# Editing a nanobody against a threonine/serine exporter family protein

The target is a threonine/serine exporter family protein from Enterocloster aldenensis.

Target sequence: MEVSRYLDLFVDIGQAMLEAGAGIHRVEDTIYRLCGAYGLGRADIFAIRSLILVTIREDTGKSYTDSRRIYGIGTNMARLEELNALSRYICRERPEAAEIDSEKGRMRGEEDEGKI

Starting nanobody, numbered sequentially along the chain: EVQLVESGGGLVQPGGSLRLSCAASGSISSFNAMAWYRQAPGKGRELVAGILRSGATAYADSVKGRFTISRDNAKNTLYLQMNSLRPEDTAVYYCAFRKTVYERGTTTDYWGQGTLVTVSS

Co-folded model of the target and the binder:
């Protein structure tokens, strides 16, 4: 399992939730549950309005860390609903990383082409 | 249950150094994260530095390269080494320990009472 890739995807979801106005505890809980659904290891999460810092520790003792600076927080209830639904789908169906990546890109509606 | 006591603050000239300590009344290894915050007069409290149970760290942009967060689990103490101090670092500094029970979705922050750092010539 590509722990660092899944961690990155799950922290992307948590970051998007925070930027859309989700509460801190919900953001931490969502990342924790996503990591738990894929058996990534023990998650320790520190989220505040300006930062998300996450570590996964595997039973082997190996650790993975992801950190995100948060620059702006808005209020977008439709996007929060979409992100909550995505997280529930991921926990239930446990799709492969490529499918998660595709769904996040669709939800952003971004022009990822041309960014290197 | 845990009590946190900061020490090491004081008056220092610009360019100087201080080392803050946060002594805990119990084991710090049980906390998910520990952090230093600061609050200048008339301003909101802001993160200075954080450290996860794993040892991973994060810093506010304004202190990167000048401040170092560390801990000593055997002494149940969190530290902040502050170098190249500037007048804008003047604030009351607080340590905080975060305990999260993920299964219950609960998070509790424990705070010290603060230690004053004044950077002035």
């Amino acid at each position: 399992m590509e722990v660092s890739r899944y961690l990155d995807l799950f922290v992307d979801i948590g970051q998007a939730m925070l930027e859309a106005g989700a509460g801190i505890h919900r953001v931490e809980d969502t990342i924790y549950r996503l990591c738990g659904a894929y058996g990534l290891g023990r998650a320790d999460i520190f989220a505040i309005r300006s930062l998300i810092l996450v570590t996964i520790r595997e039973d082997t003792g190996k650790s993975y860390t992801d950190s995100r600076r948060i620059y702006g927080i808005g209020t977008n209830m439709a996007r929060l609903e979409e992100l909550n639904a995505l997280s529930r789908y991921i926990c239930r169906e446990r799709p492969e990383a490529a499918e998660i990546d595709s769904e996040k890109g669709r939800m952003r509606g971004e022009e990822d082409e041309g960014k290197i | 249950e845990v009590q946190l006591v900061e020490s090491g603050g004081g008056l220092v000239q610009p360019g100087g150094s201080l080392r803050l300590s946060c002594a805990a009344s119990g084991s710090i290894s049980s906390f998910n994260a520990m952090a230093w915050y600061r609050q200048a007069p008339g301003k909101g409290r802001e993160l200075v530095a954080g450290i996860l149970r794993s040892g991973a760290t994060a810093y506010a942009d304004s202190v990167k390269g000048r401040f170092t967060i560390s801990r000593d689990n055997a002494k149940n103490t969190l530290y902040l080494q502050m170098n190249s101090l500037r007048p804008e670092d003047t604030a009351v500094y607080y340590c905080a320990f975060r305990k999260t029970v993920y299964e219950r979705g609960t998070t509790t922050d424990y705070w010290g009472q603060g230690t004053l750092v004044t950077v002035s010539s």

All structures and outcomes here are computed predictions rather than measurements, and real binding may differ.

## CDR2 at the target's leucines

Q: Binder Ala58 rests against target Leu51. Is the Ala58His mutant predicted to bind at least as well as the starting design, our first baseline?

A: No, it falls short. His58 still meets target Leu51, but binder Thr107 loses its packing against target His25. A larger, more polar ring may suit this greasy spot less well than a methyl group.

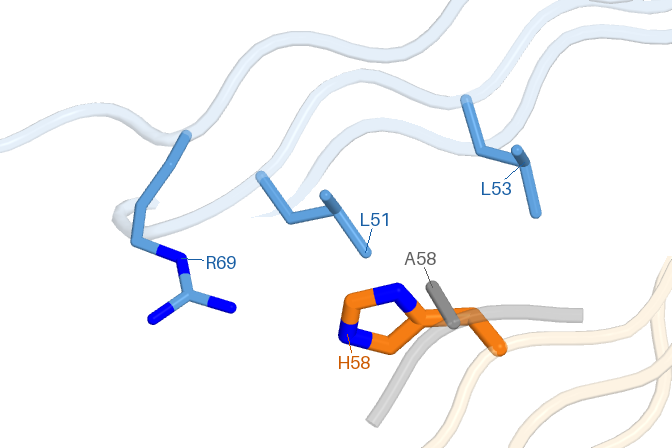
Ala58His near target Leu51, Leu53 and Arg69, with the old side chain gray, the new one orange and target residues blue. Only one of the repeated predictions is pictured each time, with dashes for its possible hydrogen bonds; the discussion ignores those that don't recur across predictions.

Q: Does Ala58Pro, at the same contact with target Leu51, raise predicted binding?

A: It doesn't; it lowers it sharply, and the mutant has no reliably modelled pose. Proline lacks an amide hydrogen and restricts the backbone, so it may distort this stretch of CDR2. Ala58 stays.

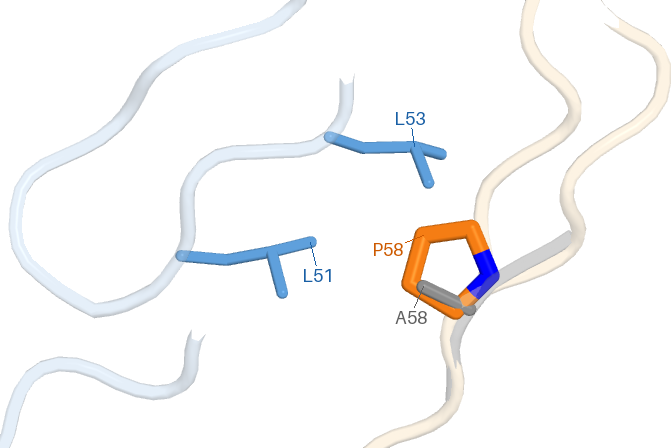
Ala58Pro laid onto the baseline pose, beside target Leu51 and Leu53.

## CDR3 at the target's helix

Q: Binder Glu103 hydrogen-bonds to target Tyr32. Which way does predicted binding move with Glu103Gly?

A: Upward, and this mutant becomes the baseline. The Gly103 backbone hydrogen-bonds to target Asp29. Elsewhere, binder Leu52 gains contact with target Asp44, while binder Thr107 stops packing against target His25. Removing a negative charge near target Glu28 and Asp29 plausibly eases repulsion, and glycine's flexibility may let the backbone approach the helix.

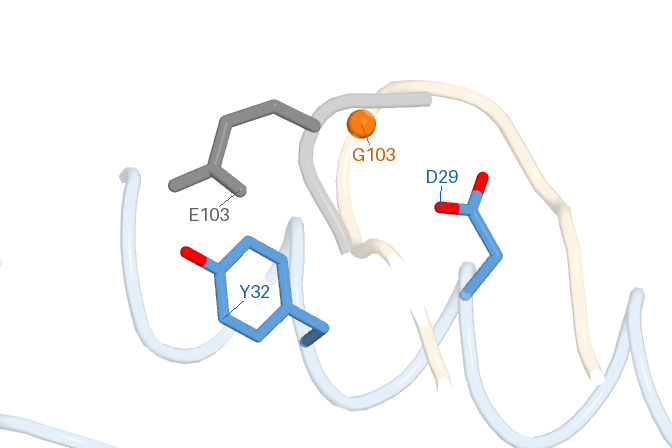
Glu103Gly beside target Asp29 and Tyr32.

## The loops across strands and helix

Q: Binder Ser54 touches and hydrogen-bonds to target Thr55, binder Thr106 has no steady partner, and binder Thr107 now hydrogen-bonds to target Glu28. Do Ser54Leu, Thr106Ile and Thr107Tyr together leave predicted affinity unchanged?

A: No, it increases, and all three edits enter the baseline. Leu54 lies against target Thr55 and Arg57, Tyr107 covers target Ile24 and His25, and Ile106 finds no lasting contact. Binder Leu47 loses contact with target Phe46, and binder Thr100 loses a hydrogen bond to target Glu28. The larger side chains probably bury enough surface to compensate, though no single edit can be credited.

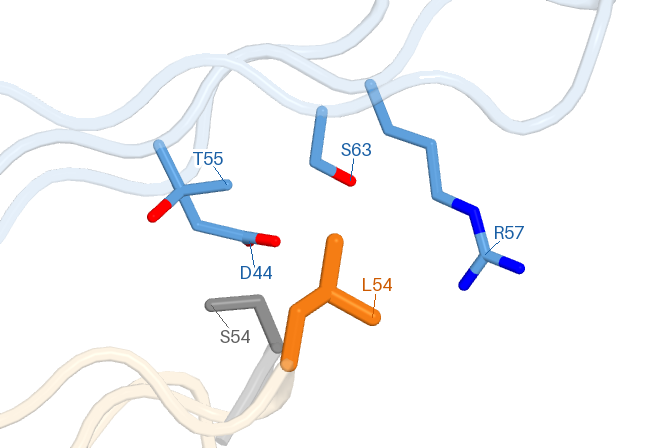
Ser54Leu among target Asp44, Thr55, Arg57 and Ser63.

Q: Binder Leu52 nestles against target Phe46, Leu53, Val54 and Thr55. Binder Thr57 grazes target Leu53, and binder Ala58 meets target Leu51 and Leu53. Are Leu52Ser, Thr57Phe and Ala58Leu together likely to hurt the interaction?

A: Yes, they are predicted to hurt it badly, and none is kept. No dependable pose emerges. Serine may leave a hydrophobic patch uncovered, or the two larger residues may crowd the strands.

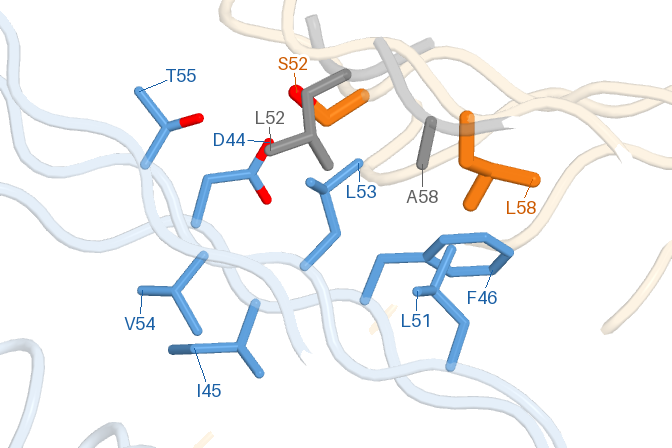
Leu52Ser and Ala58Leu near target Phe46, Leu51, Leu53, Val54 and Thr55.

Q: Leu52Tyr alone replaces the leucine that meets target Phe46, Leu53, Val54 and Thr55. Does predicted binding go down?

A: Yes, a long way, so Leu52 stays. The mutant cannot be placed with confidence. A space that fits leucine is probably too tight for a long, rigid ring with a polar tip.

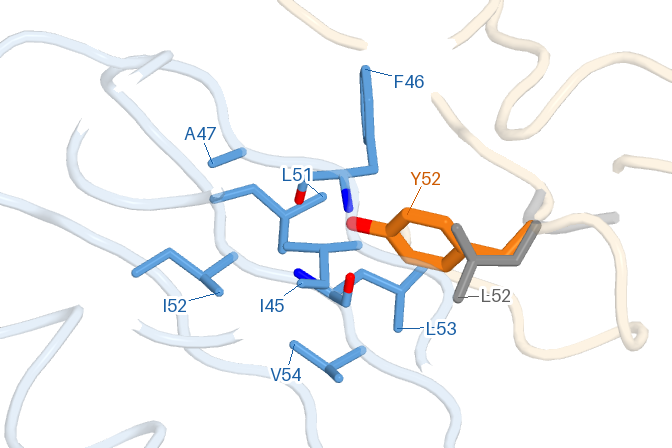
Leu52Tyr superimposed on the baseline pose, near target Phe46, Leu53 and Val54.

Q: Binder Asn32 and Gly50 lightly touch target Asp44 and Leu53, respectively. Binder Arg98 forms a salt bridge with target Glu28, lies against target Phe46 and hydrogen-bonds to the backbone of target Ala47. Is a mutant with Asn32Lys, Gly50Asn and Arg98Val expected to bind at least as well as the baseline?

A: No, it falls far short and is set aside, with its pose uncertain. Valine has neither arginine's charge nor its reach, making that edit a natural suspect, but the other two could also contribute.

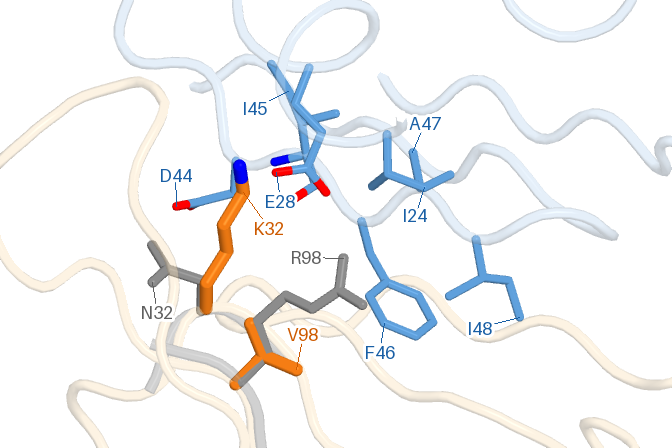
Arg98Val and Asn32Lys laid onto the baseline pose, near target Glu28, Asp44, Phe46 and Ala47.

## CDR2 along the target's strands

Q: Binder Ala56 sets its methyl group against target Thr65. Does Ala56Gly raise predicted binding?

A: It does, by a large margin, giving a new baseline. The Gly56 backbone hydrogen-bonds to target Thr55. Binder Arg53 gains a backbone hydrogen bond to target Asp44, binder Asn32 bonds to the backbone of target Ile45, and binder Leu54 reaches target Arg42. Removing the methyl group seems to let the loop bend or settle closer, trading a small side-chain contact for a better backbone fit.

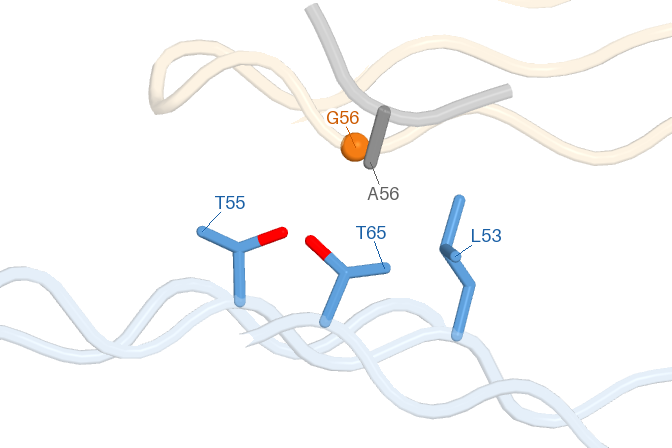
Ala56Gly beside target Leu53, Thr55 and Thr65.

Q: Binder Gly56 now bonds through its backbone to target Thr55. In which direction does Gly56Asp move predicted binding?

A: Steeply downward, and the edit is dropped. No trustworthy pose is found. Aspartate probably spoils the close fit that glycine allows, while adding a charge that is costly to bury.

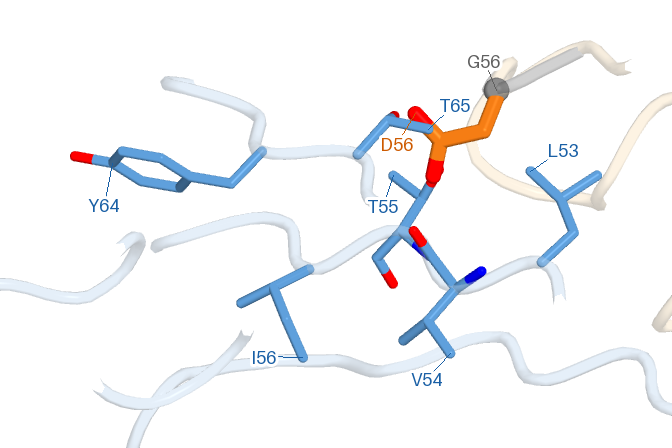
Gly56Asp overlaid on the baseline pose, near target Leu53, Thr55 and Thr65.

Q: Does Gly56Tyr, replacing that same partner of target Thr55, leave predicted affinity intact?

A: No, it drops heavily, so Gly56 remains. Tyr56 leans on target Thr65, as alanine did, and the bond to target Thr55 disappears. Binder Leu52 loses its packing and binder Arg53 its backbone bond with target Asp44, while binder Asn32 switches from target Ile45 to Asp44. Small, charged and aromatic side chains all fare much worse than glycine here, suggesting that a side chain itself is the obstacle.

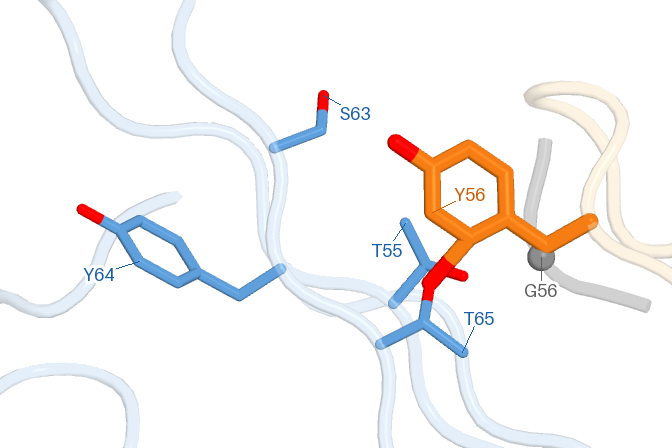
Gly56Tyr beside target Thr55, Ser63, Tyr64 and Thr65.

## Around target Asp44 and the neighboring helix

Q: Binder Arg53 engages target Asp44 through a salt bridge, packing and a backbone hydrogen bond. Binder Gly50 skims target Leu53, and binder Gly105 skims target His25 and Asp29. Is combining Gly50Asp, Arg53Phe and Gly105Ser likely to harm the interaction?

A: Yes, the predicted harm is severe, and the baseline stands. The binder's placement becomes unreliable. Phenylalanine cannot form the salt bridge, and either glycine may lack room for a side chain, but these causes cannot be separated.

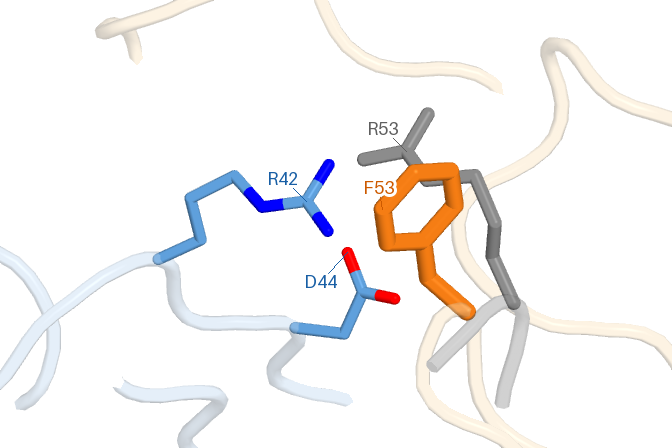
Arg53Phe laid onto the baseline pose, beside target Arg42 and Asp44.

Q: Binder Leu54 contacts target Arg42, Ala43, Asp44, Thr55 and Arg57, with backbone hydrogen bonds to target Asp44 and Arg57. Binder Gly56 bonds to target Thr55, and binder Tyr107 covers target Ile24 and His25. After Leu54Ser, Gly56Ala and Tyr107Ser, does predicted binding go down?

A: Yes, greatly, and the edits are discarded. Ser54 touches and bonds to target Thr55 alone, Ala56 returns to target Thr65, and Ser107 keeps only target His25. Binder Arg53 also loses its backbone bond to target Asp44. The earlier comparison of alanine and glycine suggests that Gly56Ala explains part of the loss, and the smaller serines may add to it.

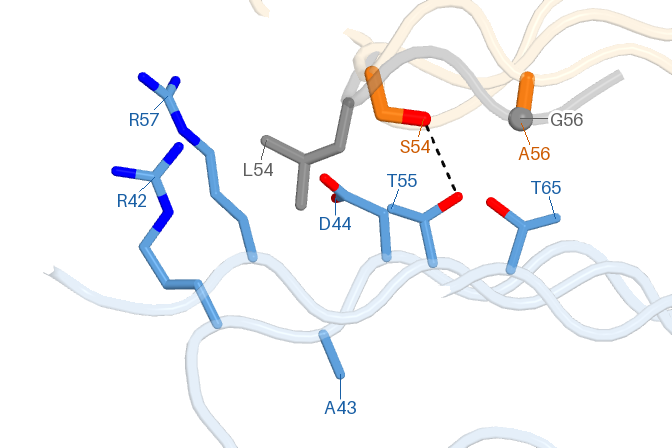
Leu54Ser and Gly56Ala near target Arg42, Asp44, Thr55, Arg57 and Thr65.

Q: Binder Asn32 hydrogen-bonds to the backbone of target Ile45, while binder Ala35 and Thr57 only brush target Phe46 and Leu53, respectively. With Asn32His, Ala35Val and Thr57Ile, is predicted binding at least as good as the baseline's?

A: Yes, it roughly matches it, though the edits are not carried forward. His32 gives up the hydrogen bond and just reaches target Asp44, Val35 packs against target Phe46, and Ile57 grazes target Leu53 and Thr65. Added packing may offset the lost bond, or each change may matter little.

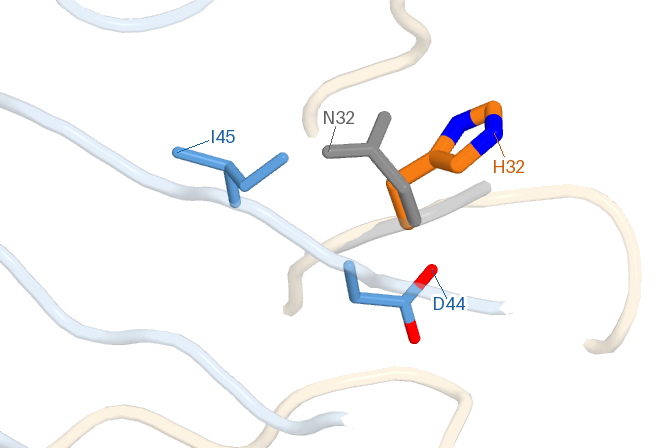
Asn32His beside target Asp44 and Ile45.

Q: Binder Asn32 bonds to target Ile45, binder Gly50 lies at the edge of target Leu53, and binder Gly105 brushes target His25 and Asp29. Do Asn32Ser, Gly50Tyr and Gly105Tyr raise predicted binding?

A: They don't; they lower it drastically and are not kept. No convincing pose remains. Light contact does not guarantee spare room, and either tyrosine could clash or reshape its loop. Every mutant replacing Gly50 fares poorly, but each carries other edits too.

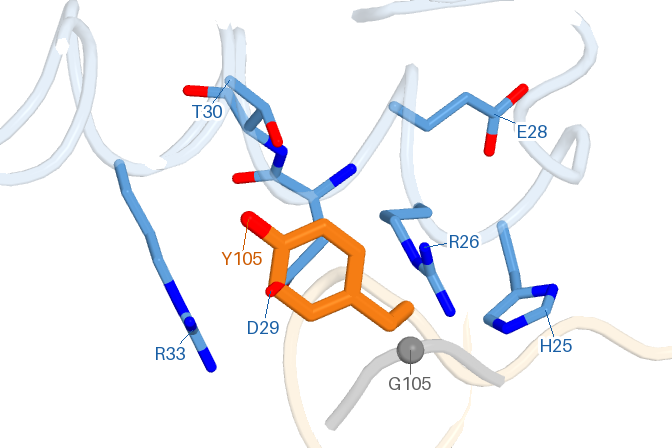
Gly105Tyr superimposed on the baseline pose, near target His25, Glu28 and Asp29.

Q: Binder Leu54 spans target Arg42, Ala43, Asp44, Thr55 and Arg57. Binder Ala58 sits against target Leu51 and Leu53, and binder Thr100 just reaches target Glu28. Where does predicted binding move with Leu54Arg, Ala58Tyr and Thr100Tyr?

A: Far downward, leaving the baseline unchanged. Without a reliable pose, contacts cannot explain the result. Arg54 might be repelled by target Arg42 and Arg57, and Tyr58 might be too bulky, in keeping with the result for histidine there.

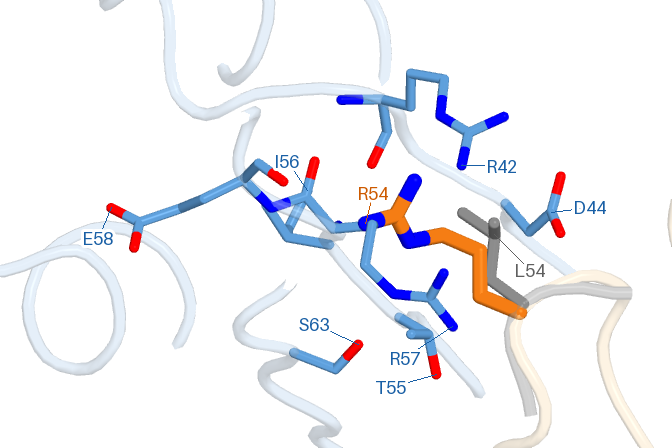
Leu54Arg overlaid on the baseline pose, near target Arg42, Asp44, Thr55 and Arg57.

## CDR3 between helix and strand

Q: Binder Tyr102 packs against target Tyr32, Asp44 and Ile45, and hydrogen-bonds to the backbone of target Ile45. Does Tyr102Ala leave predicted affinity intact?

A: No, it drops sharply, so Tyr102 stays. Ala102 touches only target Tyr32. Binder Asn32 also loses its bond to target Ile45, and binder Gly103 its bond to target Asp29. The tyrosine appears to bridge helix and strand while holding other binder residues in position.

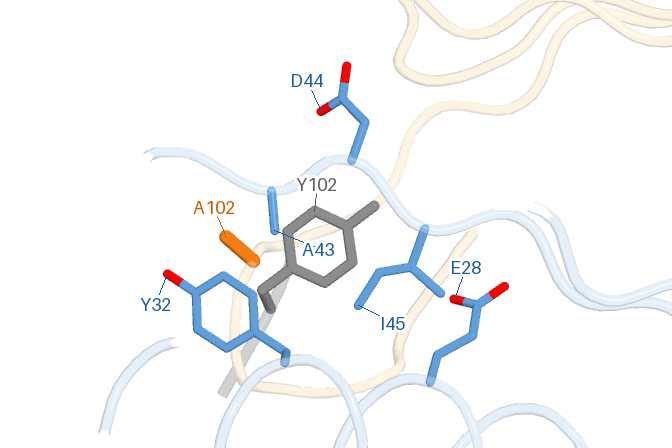
Tyr102Ala among target Glu28, Tyr32, Asp44 and Ile45.

## The whole interface

The best design carries Ser54Leu, Ala56Gly, Glu103Gly, Thr106Ile and Thr107Tyr. It is predicted to bind far better than the starting nanobody, with a confidently modelled interface.

Final sequence: EVQLVESGGGLVQPGGSLRLSCAASGSISSFNAMAWYRQAPGKGRELVAGILRLGGTAYADSVKGRFTISRDNAKNTLYLQMNSLRPEDTAVYYCAFRKTVYGRGIYTDYWGQGTLVTVSS

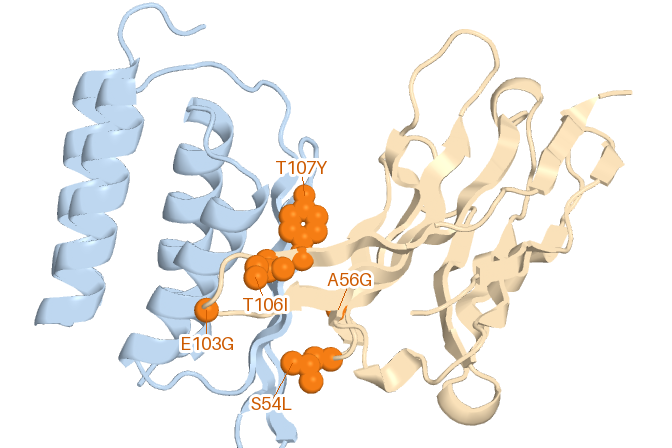
The final complex, with the target pale blue, the binder pale orange and side chains that differ from the start as orange spheres.

Along the target's strands, the predictions favor a close-fitting CDR2 that forms backbone hydrogen bonds, above all with glycine at binder position 56. They favor a medium aliphatic side chain at binder Leu52 and a small one at binder Ala58. Binder Leu54 supplies broad packing, while binder Arg53 and Arg98 pair positive charges with target Asp44 and Glu28, although these three positions are edited only alongside others.

Toward the helix, the predictions favor binder Tyr102 for packing and hydrogen bonding, glycine over glutamate at binder position 103 and, less certainly, an aromatic ring at binder position 107. They argue against a side chain at binder position 56, tyrosine at 52, proline or bulk at 58, and trimming Tyr102. Replacing binder Gly50 or Gly105, or removing either of those salt bridges, also looks risky, on the weaker evidence of combined edits.